# Side-chain replacements in a minibinder against a Chlamydomonas flagellar associated protein

Target, a Chlamydomonas flagellar associated protein (possibly one domain of it): MDQLTAELGAVKTQMAAMMSMLVEIKAAQDNAAHRNWNSMSRMFDHQLEPLKAEAGEQVGTYPPAGLFPASLSQLANMGHAELDALEQFYSRAFAGDSLARRYSKLMAFIGA

Starting binder, 85 residues: DVFEELARDIFELEEEVERLGRFRARNGGSSARARRRRRRLRRRIDSAYDRLRRRLRRSPRISEEEREELKVAFIFVLRDFNALQ

Predicted structure:
């Protein structure tokens, strides 16, 4: 009984890990179209499409209204605090020793 | 060199943003003249960014690092422009 319970627990843990990986893959697939759209931007006011989180507690979800920059013009107004909030949502670093470096990381992530 | 030409264009735009900032500080940002200069400068910035993206597509030998540098430099021109009072 205790051995069977342990084996069932291990299977449930493995299934949860597999489901989490599938959500991550699906989010990355859904993001591909939005990154492609963002890469076509030649105007600062062109609307950027948001991305789903690809990892972490928010995986598979879009950021709440106002968190993701709606345009490059809005991105240009972001400071370190806004970048930190995006890092928390996306569970990934936009690290650098300058705002310019952090913008470079964010722009690469969103496809702009 | 395409990279150097584009970088020079961006530098010139940043100089124009700085000049407009000084003008607005002396003469008030809400004057009709200040607003007209700001609108003209914004159109110049928008046009130049469109040209940058087109030139980047036609210049496959510009490295990815160079492309990132030029795009971020332009974002900073816009950042400085947006900060004008």
């Amino acid at each position: 009984m205790d051995q069977l319970t342990a084996e069932l627990g291990a299977v449930k843990t493995q299934m949860a890990a597999m489901m989490s990986m599938l959500v991550e893959i699906k989010a990355a697939q859904d993001n591909a179209a939005h990154r492609n759209w963002n890469s076509m931007s030649r105007m600062f006011d062109h609307q950027l499409e948001p991305l789903k989180a690809e990892a972490g507690e928010q995986v598979g979800t879009y950021p709440p209204a106002g968190l993701f920059p709606a345009s490059l013009s809005q991105l240009a107004n972001m400071g370190h605090a806004e970048l930190d909030a995006l890092e928390q949502f996306y569970s990934r670093a936009f690290a650098g020793d300058s705002l310019a470096r952090r913008y470079s990381k964010l722009m690469a992530f969103i496809g702009a | 060199d395409v990279f150097e030409e584009l970088a020079r264009d961006i530098f010139e735009l940043e100089e124009e943003v700085e000049r407009l900032g000084r003008f607005r500080a002396r003469n008030g940002g809400s004057s009709a003249r200040a607003r007209r200069r700001r609108r003209r400068l914004r159109r110049r910035i928008d046009s130049a960014y469109d040209r940058l993206r087109r030139r980047l597509r036609r210049s496959p030998r510009i490295s990815e690092e160079e492309r990132e540098e030029l795009k971020v430099a332009f974002i900073f021109v816009l950042r400085d422009f947006n900060a004008l009072q």

The site has two parts. Binder helix 2 lies along target residues S39 to D45, mostly a loop, which displays R42 and F44. Binder helix 3 covers a largely helical surface that includes target L72 to M78, L99 to M107, and the terminal A112.

All structures and binding effects described here are computed by a structure prediction model, and none is measured. Each round alters the parent sequence, meaning the leading design at that point, and is judged against it.

## Round 1

N82->E, in helix 3, produces a large predicted loss. The parent's N82 hydrogen bonds to target N77, whereas the variant cannot be placed reliably on the target. Glutamate is longer, charged and unable to donate a side-chain hydrogen bond, any of which may make it a poor substitute for the amide.

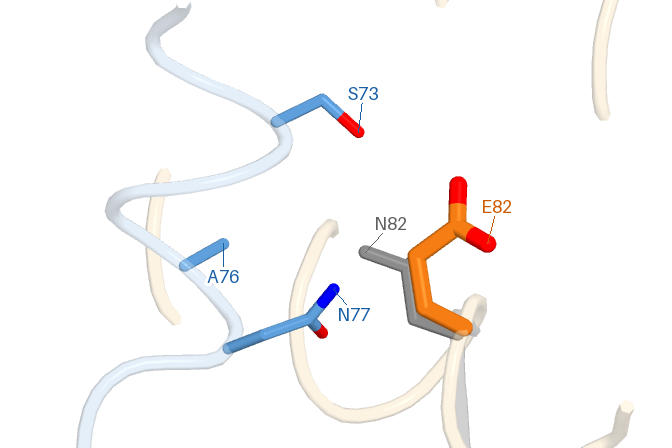
N82->E laid onto the parent's pose near target S73, A76 and N77, with the old side chain gray, the new one orange and target residues blue. Dashes in these pictures mark polar contacts in a single prediction; the text follows the consensus of the predictions, so the two can differ.

## Round 2

V72->G + I75->M + R79->H, all in helix 3, gives a predicted gain. Binder V72 rests against target A100 and S104, which glycine only grazes. Binder M75 trades isoleucine's contact with target F44 for target L75, while keeping target L72, A76, Y103 and M107. Binder H79 retains hydrogen bonds to target Y103 and the target A76 backbone, gives up the one to the target M78 backbone, and lies against target L99 and Y103.

A flexible methionine and a compact ring plausibly suit this hydrophobic surface, although no single replacement can be credited. All three enter the parent sequence.

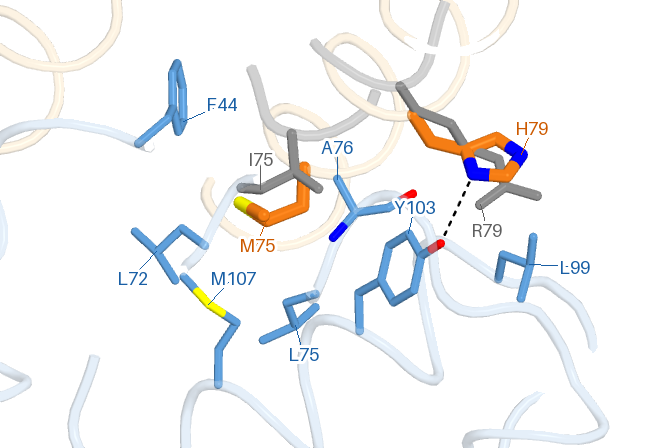
I75->M and R79->H with target F44, L72, L75, A76, L99, Y103 and M107.

## Round 3

K71->W + M75->I + F76->L, again in helix 3, brings a large predicted loss. Tryptophan stays against target M107 but lacks lysine's hydrogen bond to the target A112 backbone. Isoleucine no longer reaches target L75, and leucine keeps target A100 but not L99. Helix 3 thus loses both polar and nonpolar contacts, whose contributions cannot be separated here.

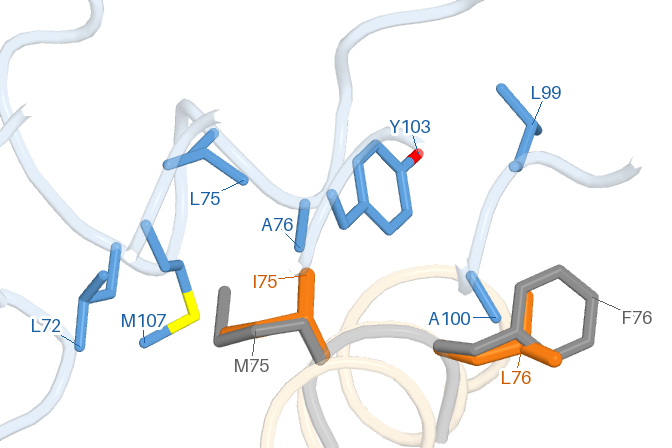
M75->I and F76->L with target L72, L75, A76, L99, A100, Y103 and M107.

## Round 4

For R42->W + R57->Y in helix 2 + L78->M in helix 3, the predicted loss is large. Binder R42 forms a salt bridge with target D45, while tryptophan finds no stable partner. Tyrosine removes a positive charge near target R42 but only brushes target M107 and A112. Methionine preserves leucine's contacts with target F44 and A76. Binder I45 and Y49 also lose target F44 and L72, respectively, suggesting that helix 2 sits less well.

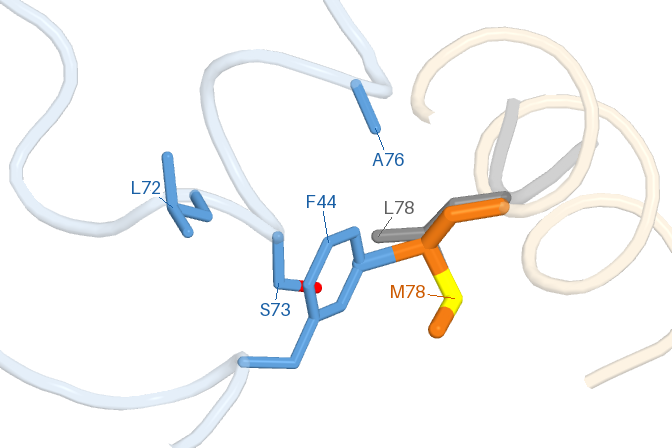
L78->M with target F44, L72, S73 and A76.

## Round 5

R53->L in helix 2 + G72->H + F76->I in helix 3 results in a predicted loss. The binder adopts a different pose. Binder R53 hydrogen bonds to the backbone of target S39 and S41, which a leucine side chain cannot do, and L53 ends up just touching target L99. The histidine and isoleucine now meet target F44 and R42, respectively, away from the A100 region. Either the missing loop anchor or the added bulk at binder position 72 could drive the rearrangement.

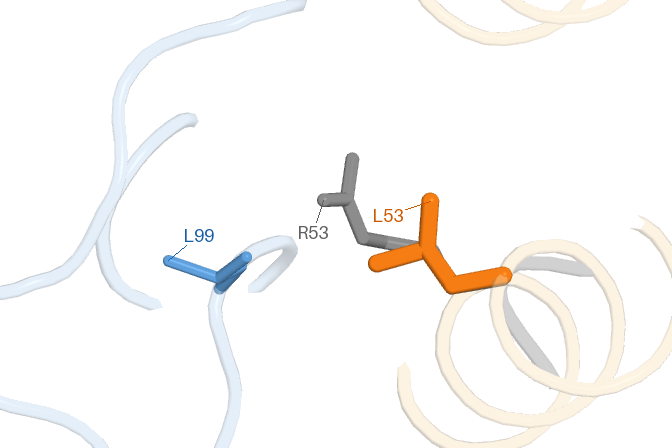
R53->L near target L99, with the old binder laid onto the new pose.

## Round 6

I45->L in helix 2 + G72->A + M75->I in helix 3 leaves predicted binding essentially unchanged. Leucine loosens the contact with target F44, alanine settles against target Y103 and S104, and isoleucine exchanges target L75 for F44. Binder H79 loses its hydrogen bonds. These effects may offset one another, but alanine at 72 and isoleucine at 75 appear tolerable in this combination. The parent sequence is retained.

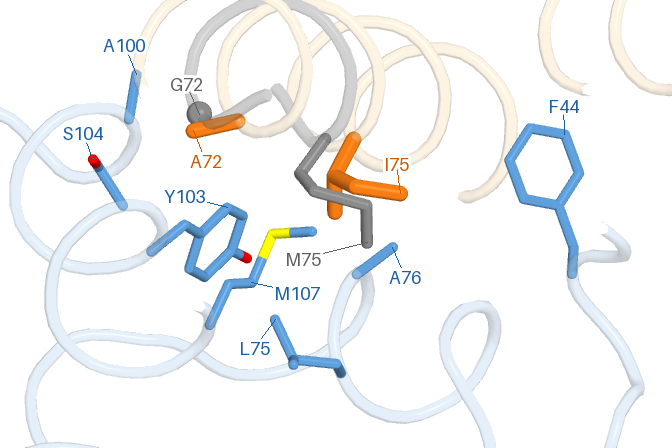
M75->I and G72->A with target F44, L75, A76, A100, Y103, S104 and M107.

## Round 7

K71->A, in helix 3, causes a predicted loss. Lysine lays its aliphatic stem against target M107 and hydrogen bonds to the target A112 backbone. Alanine scarcely reaches M107 and offers no side-chain donor. This isolated replacement suggests that the position benefits from length and a polar tip, consistent with the loss of the same bond in round 3.

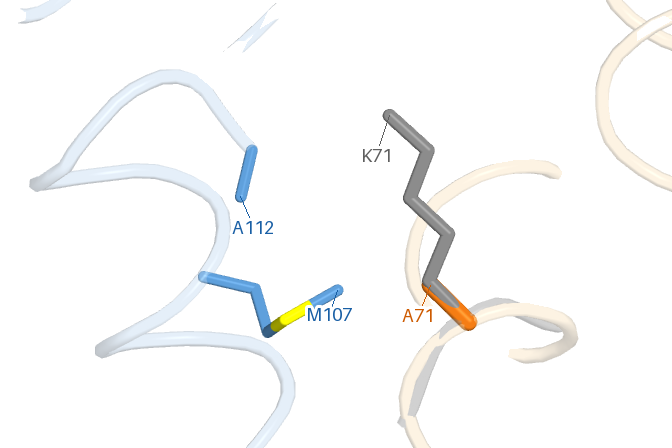
K71->A with target M107 and A112.

## Round 8

A large predicted loss follows G72->L + F76->R + N82->D, all in helix 3. The model finds no dependable arrangement, so the new contacts are unknown. Leucine adds bulk facing target A100, Y103 and S104, and arginine puts a charge where phenylalanine meets target L99 and A100. Aspartate replaces the amide bonded to target N77 and the S73 backbone. Round 1 makes that acid a suspect, though the other replacements may contribute.

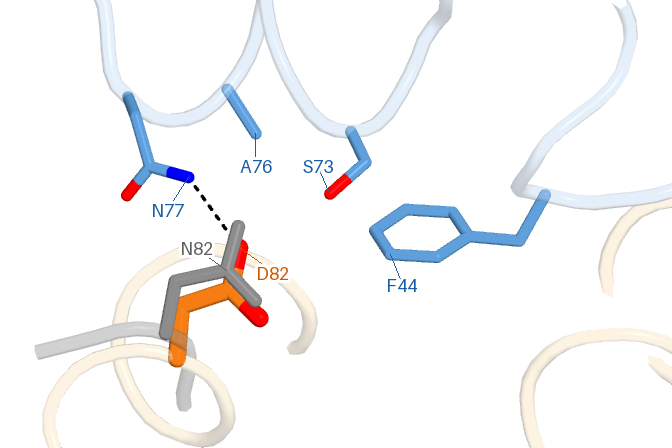
N82->D with target F44, S73, A76 and N77.

## Round 9

Y49->A in helix 2 + F74->I + H79->N in helix 3 also yields a large predicted loss. Alanine keeps target F44 but loses target L72, and isoleucine makes only marginal contact with target F44. Asparagine reproduces histidine's hydrogen bonds yet does not reach target L99. Since those bonds survive, reduced packing after the removal of three rings is a reasonable explanation.

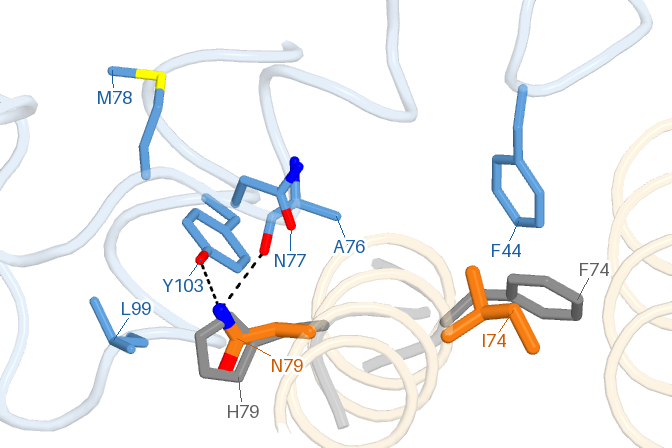
H79->N and F74->I with target F44, A76, N77, M78, L99 and Y103.

## Round 10

E68->G, in helix 3, yields a predicted gain. Glutamate lies against target A108, whereas glycine hydrogen bonds to target S104 through its backbone. Removing the side chain may let the helices approach more comfortably, although the contacts do not fully explain the result. The salt bridge between binder R42 and target D45 disappears, so it seems dispensable. G68 joins the parent sequence.

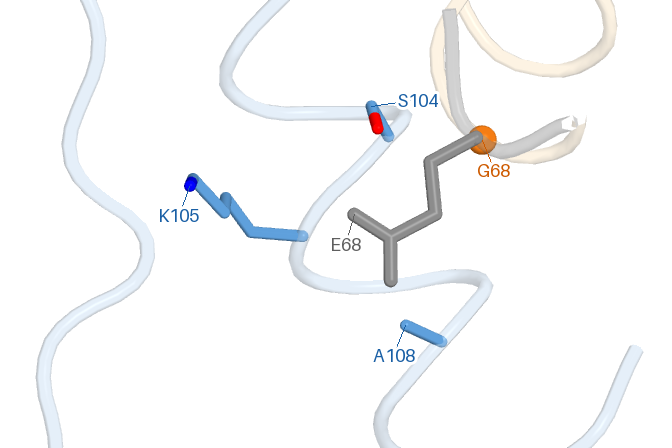
E68->G with target S104, K105 and A108.

## Round 11

F76->A, in helix 3, is neutral for predicted binding. Alanine keeps the contact with target A100 and gives up L99. Binder H79 loses its hydrogen bonds but gains contact with target A76. The phenyl ring therefore appears to contribute little on balance, and the parent sequence stays as it is.

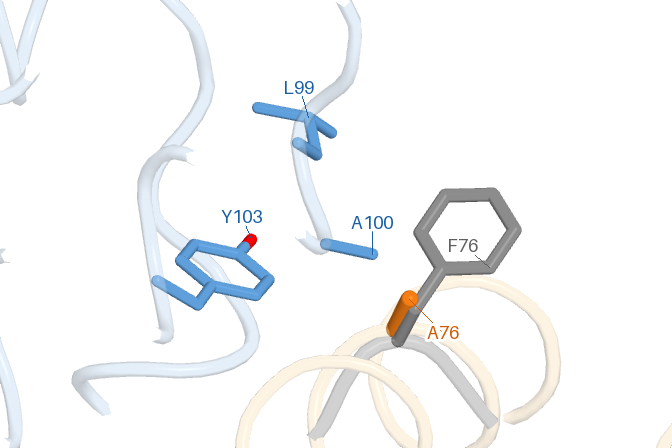
F76->A with target L99, A100 and Y103.

## Round 12

With R42->V in helix 2 + A73->P + F76->L in helix 3, the model gives a large predicted loss. No trustworthy complex emerges. In the parent, binder R42 only skims target F44 and D45, and binder A73 only skims target A100. Binder F76 meets target L99 and A100 but tolerates truncation. Proline, which lacks a backbone NH and distorts helices, is the likeliest cause, although it is not tested alone.

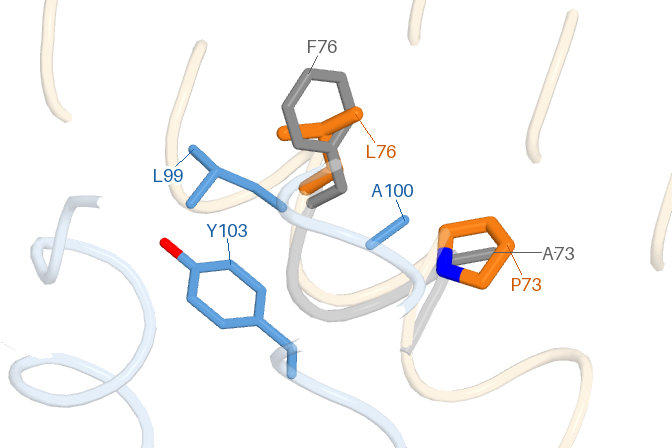
F76->L and A73->P with target L99, A100 and Y103.

## Round 13

Y49->N + R53->D in helix 2 + G72->S in helix 3 leads to a large predicted loss. The binder's position again becomes uncertain. Asparagine lacks the ring that spans target R42, F44 and L72. Aspartate cannot donate arginine's hydrogen bonds to the target S39 and S41 backbone. Serine adds a small polar group facing target S104. Weakened attachment to the loop is a plausible reading.

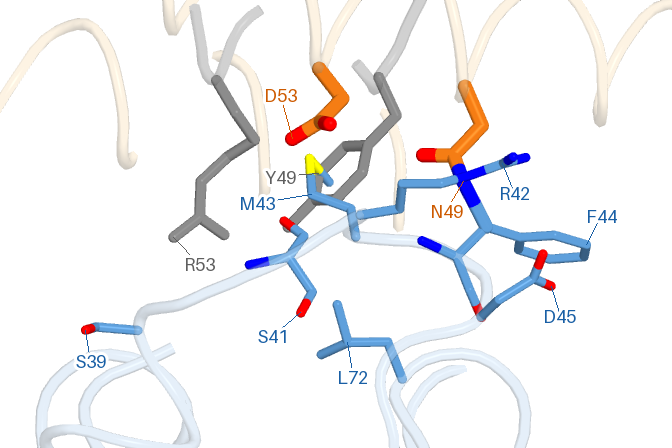
Y49->N and R53->D with target S39, S41, R42, M43, F44, D45 and L72.

## Round 14

Y49->L, in helix 2, gives a predicted loss. Leucine keeps target F44 and adds M43, but loses target R42 and L72. Binder R53 also ceases to lie against target R42. Hydrophobicity alone seems insufficient: tyrosine's long, flat ring probably bridges the loop and the neighboring target helix, which also fits the alanine and asparagine variants.

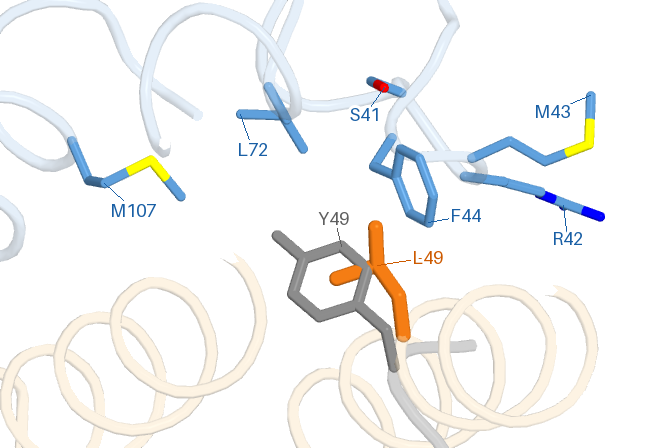
Y49->L with target S41, R42, M43, F44, L72 and M107.

## Round 15

D46->E in helix 2 + K71->R + H79->S in helix 3 incurs a large predicted loss. Glutamate makes fuller contact with target F44 than aspartate does. Arginine keeps target M107 but misses the A112 backbone bond, so positive charge alone does not secure it. Serine still bonds to the target A76 backbone but loses target L99 and Y103. Binder Y49 and R53 also lose contact with target R42.

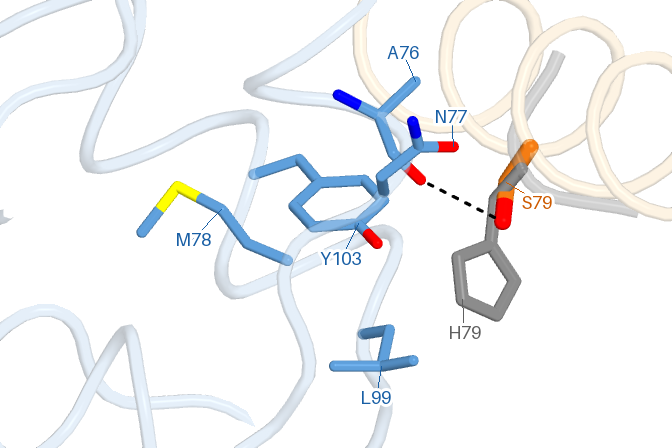
H79->S with target A76, N77, M78, L99 and Y103.

## Round 16

D46->E alone, in helix 2, makes no appreciable difference to predicted binding. The longer acid again reaches target F44, and the salt bridge from binder R42 to target D45 returns, without evident benefit. The parent sequence is kept. This result points to the replacements at binder positions 71 and 79, singly or together, as the source of the predicted loss in round 15.

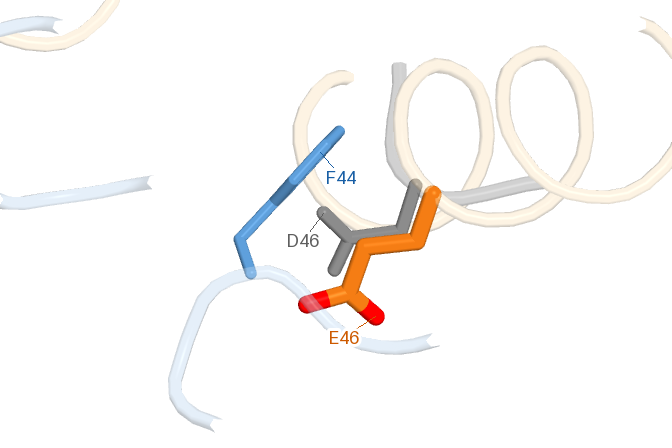
D46->E with target F44.

## The final design and the target's preferences

The best design is that of round 10, carrying E68->G + V72->G + I75->M + R79->H. It shows a large predicted gain over the start, and its interface is modelled with confidence.

Final sequence: DVFEELARDIFELEEEVERLGRFRARNGGSSARARRRRRRLRRRIDSAYDRLRRRLRRSPRISEEERGELKGAFMFVLHDFNALQ

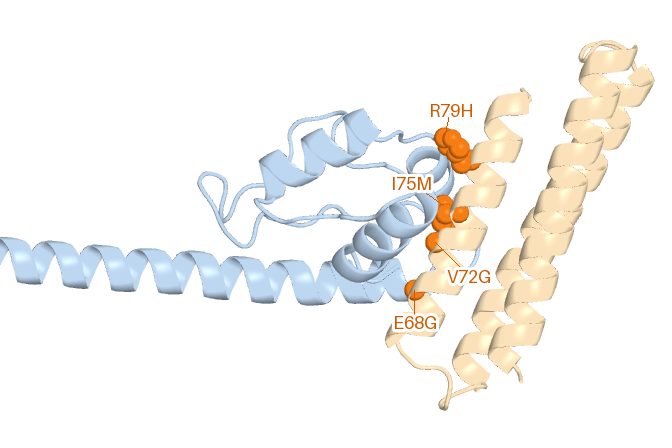
The whole final complex, with the target pale blue, the binder pale orange and side chains that differ from the start as orange spheres.

Along the target loop, the predictions favor tyrosine at binder position 49, spanning target R42, F44 and L72. Binder I45, F74 and L78 complete the hydrophobic surround of target F44. Binder D50 pairs with target R42, and binder R53 donates hydrogen bonds to the loop backbone, though none of these five is tested alone.

On helix 3, the predictions favor glycine at 68, lysine at 71 to reach target M107 and A112, and a neutral amide at 82 beside target N77. Combined replacements also support glycine or alanine at 72, methionine or isoleucine at 75 in the hydrophobic patch, and histidine at 79 against target L99 and Y103. Binder position 76 accepts alanine, and position 46 accepts either acid.

The clearest things to avoid, according to the predictions, are an acid at binder position 82, a shortened side chain at 71 and loss of the ring at 49. Bulk at 72, proline within helix 3, and replacement of binder R53 or H79 are also suspect, although they appear only alongside other changes.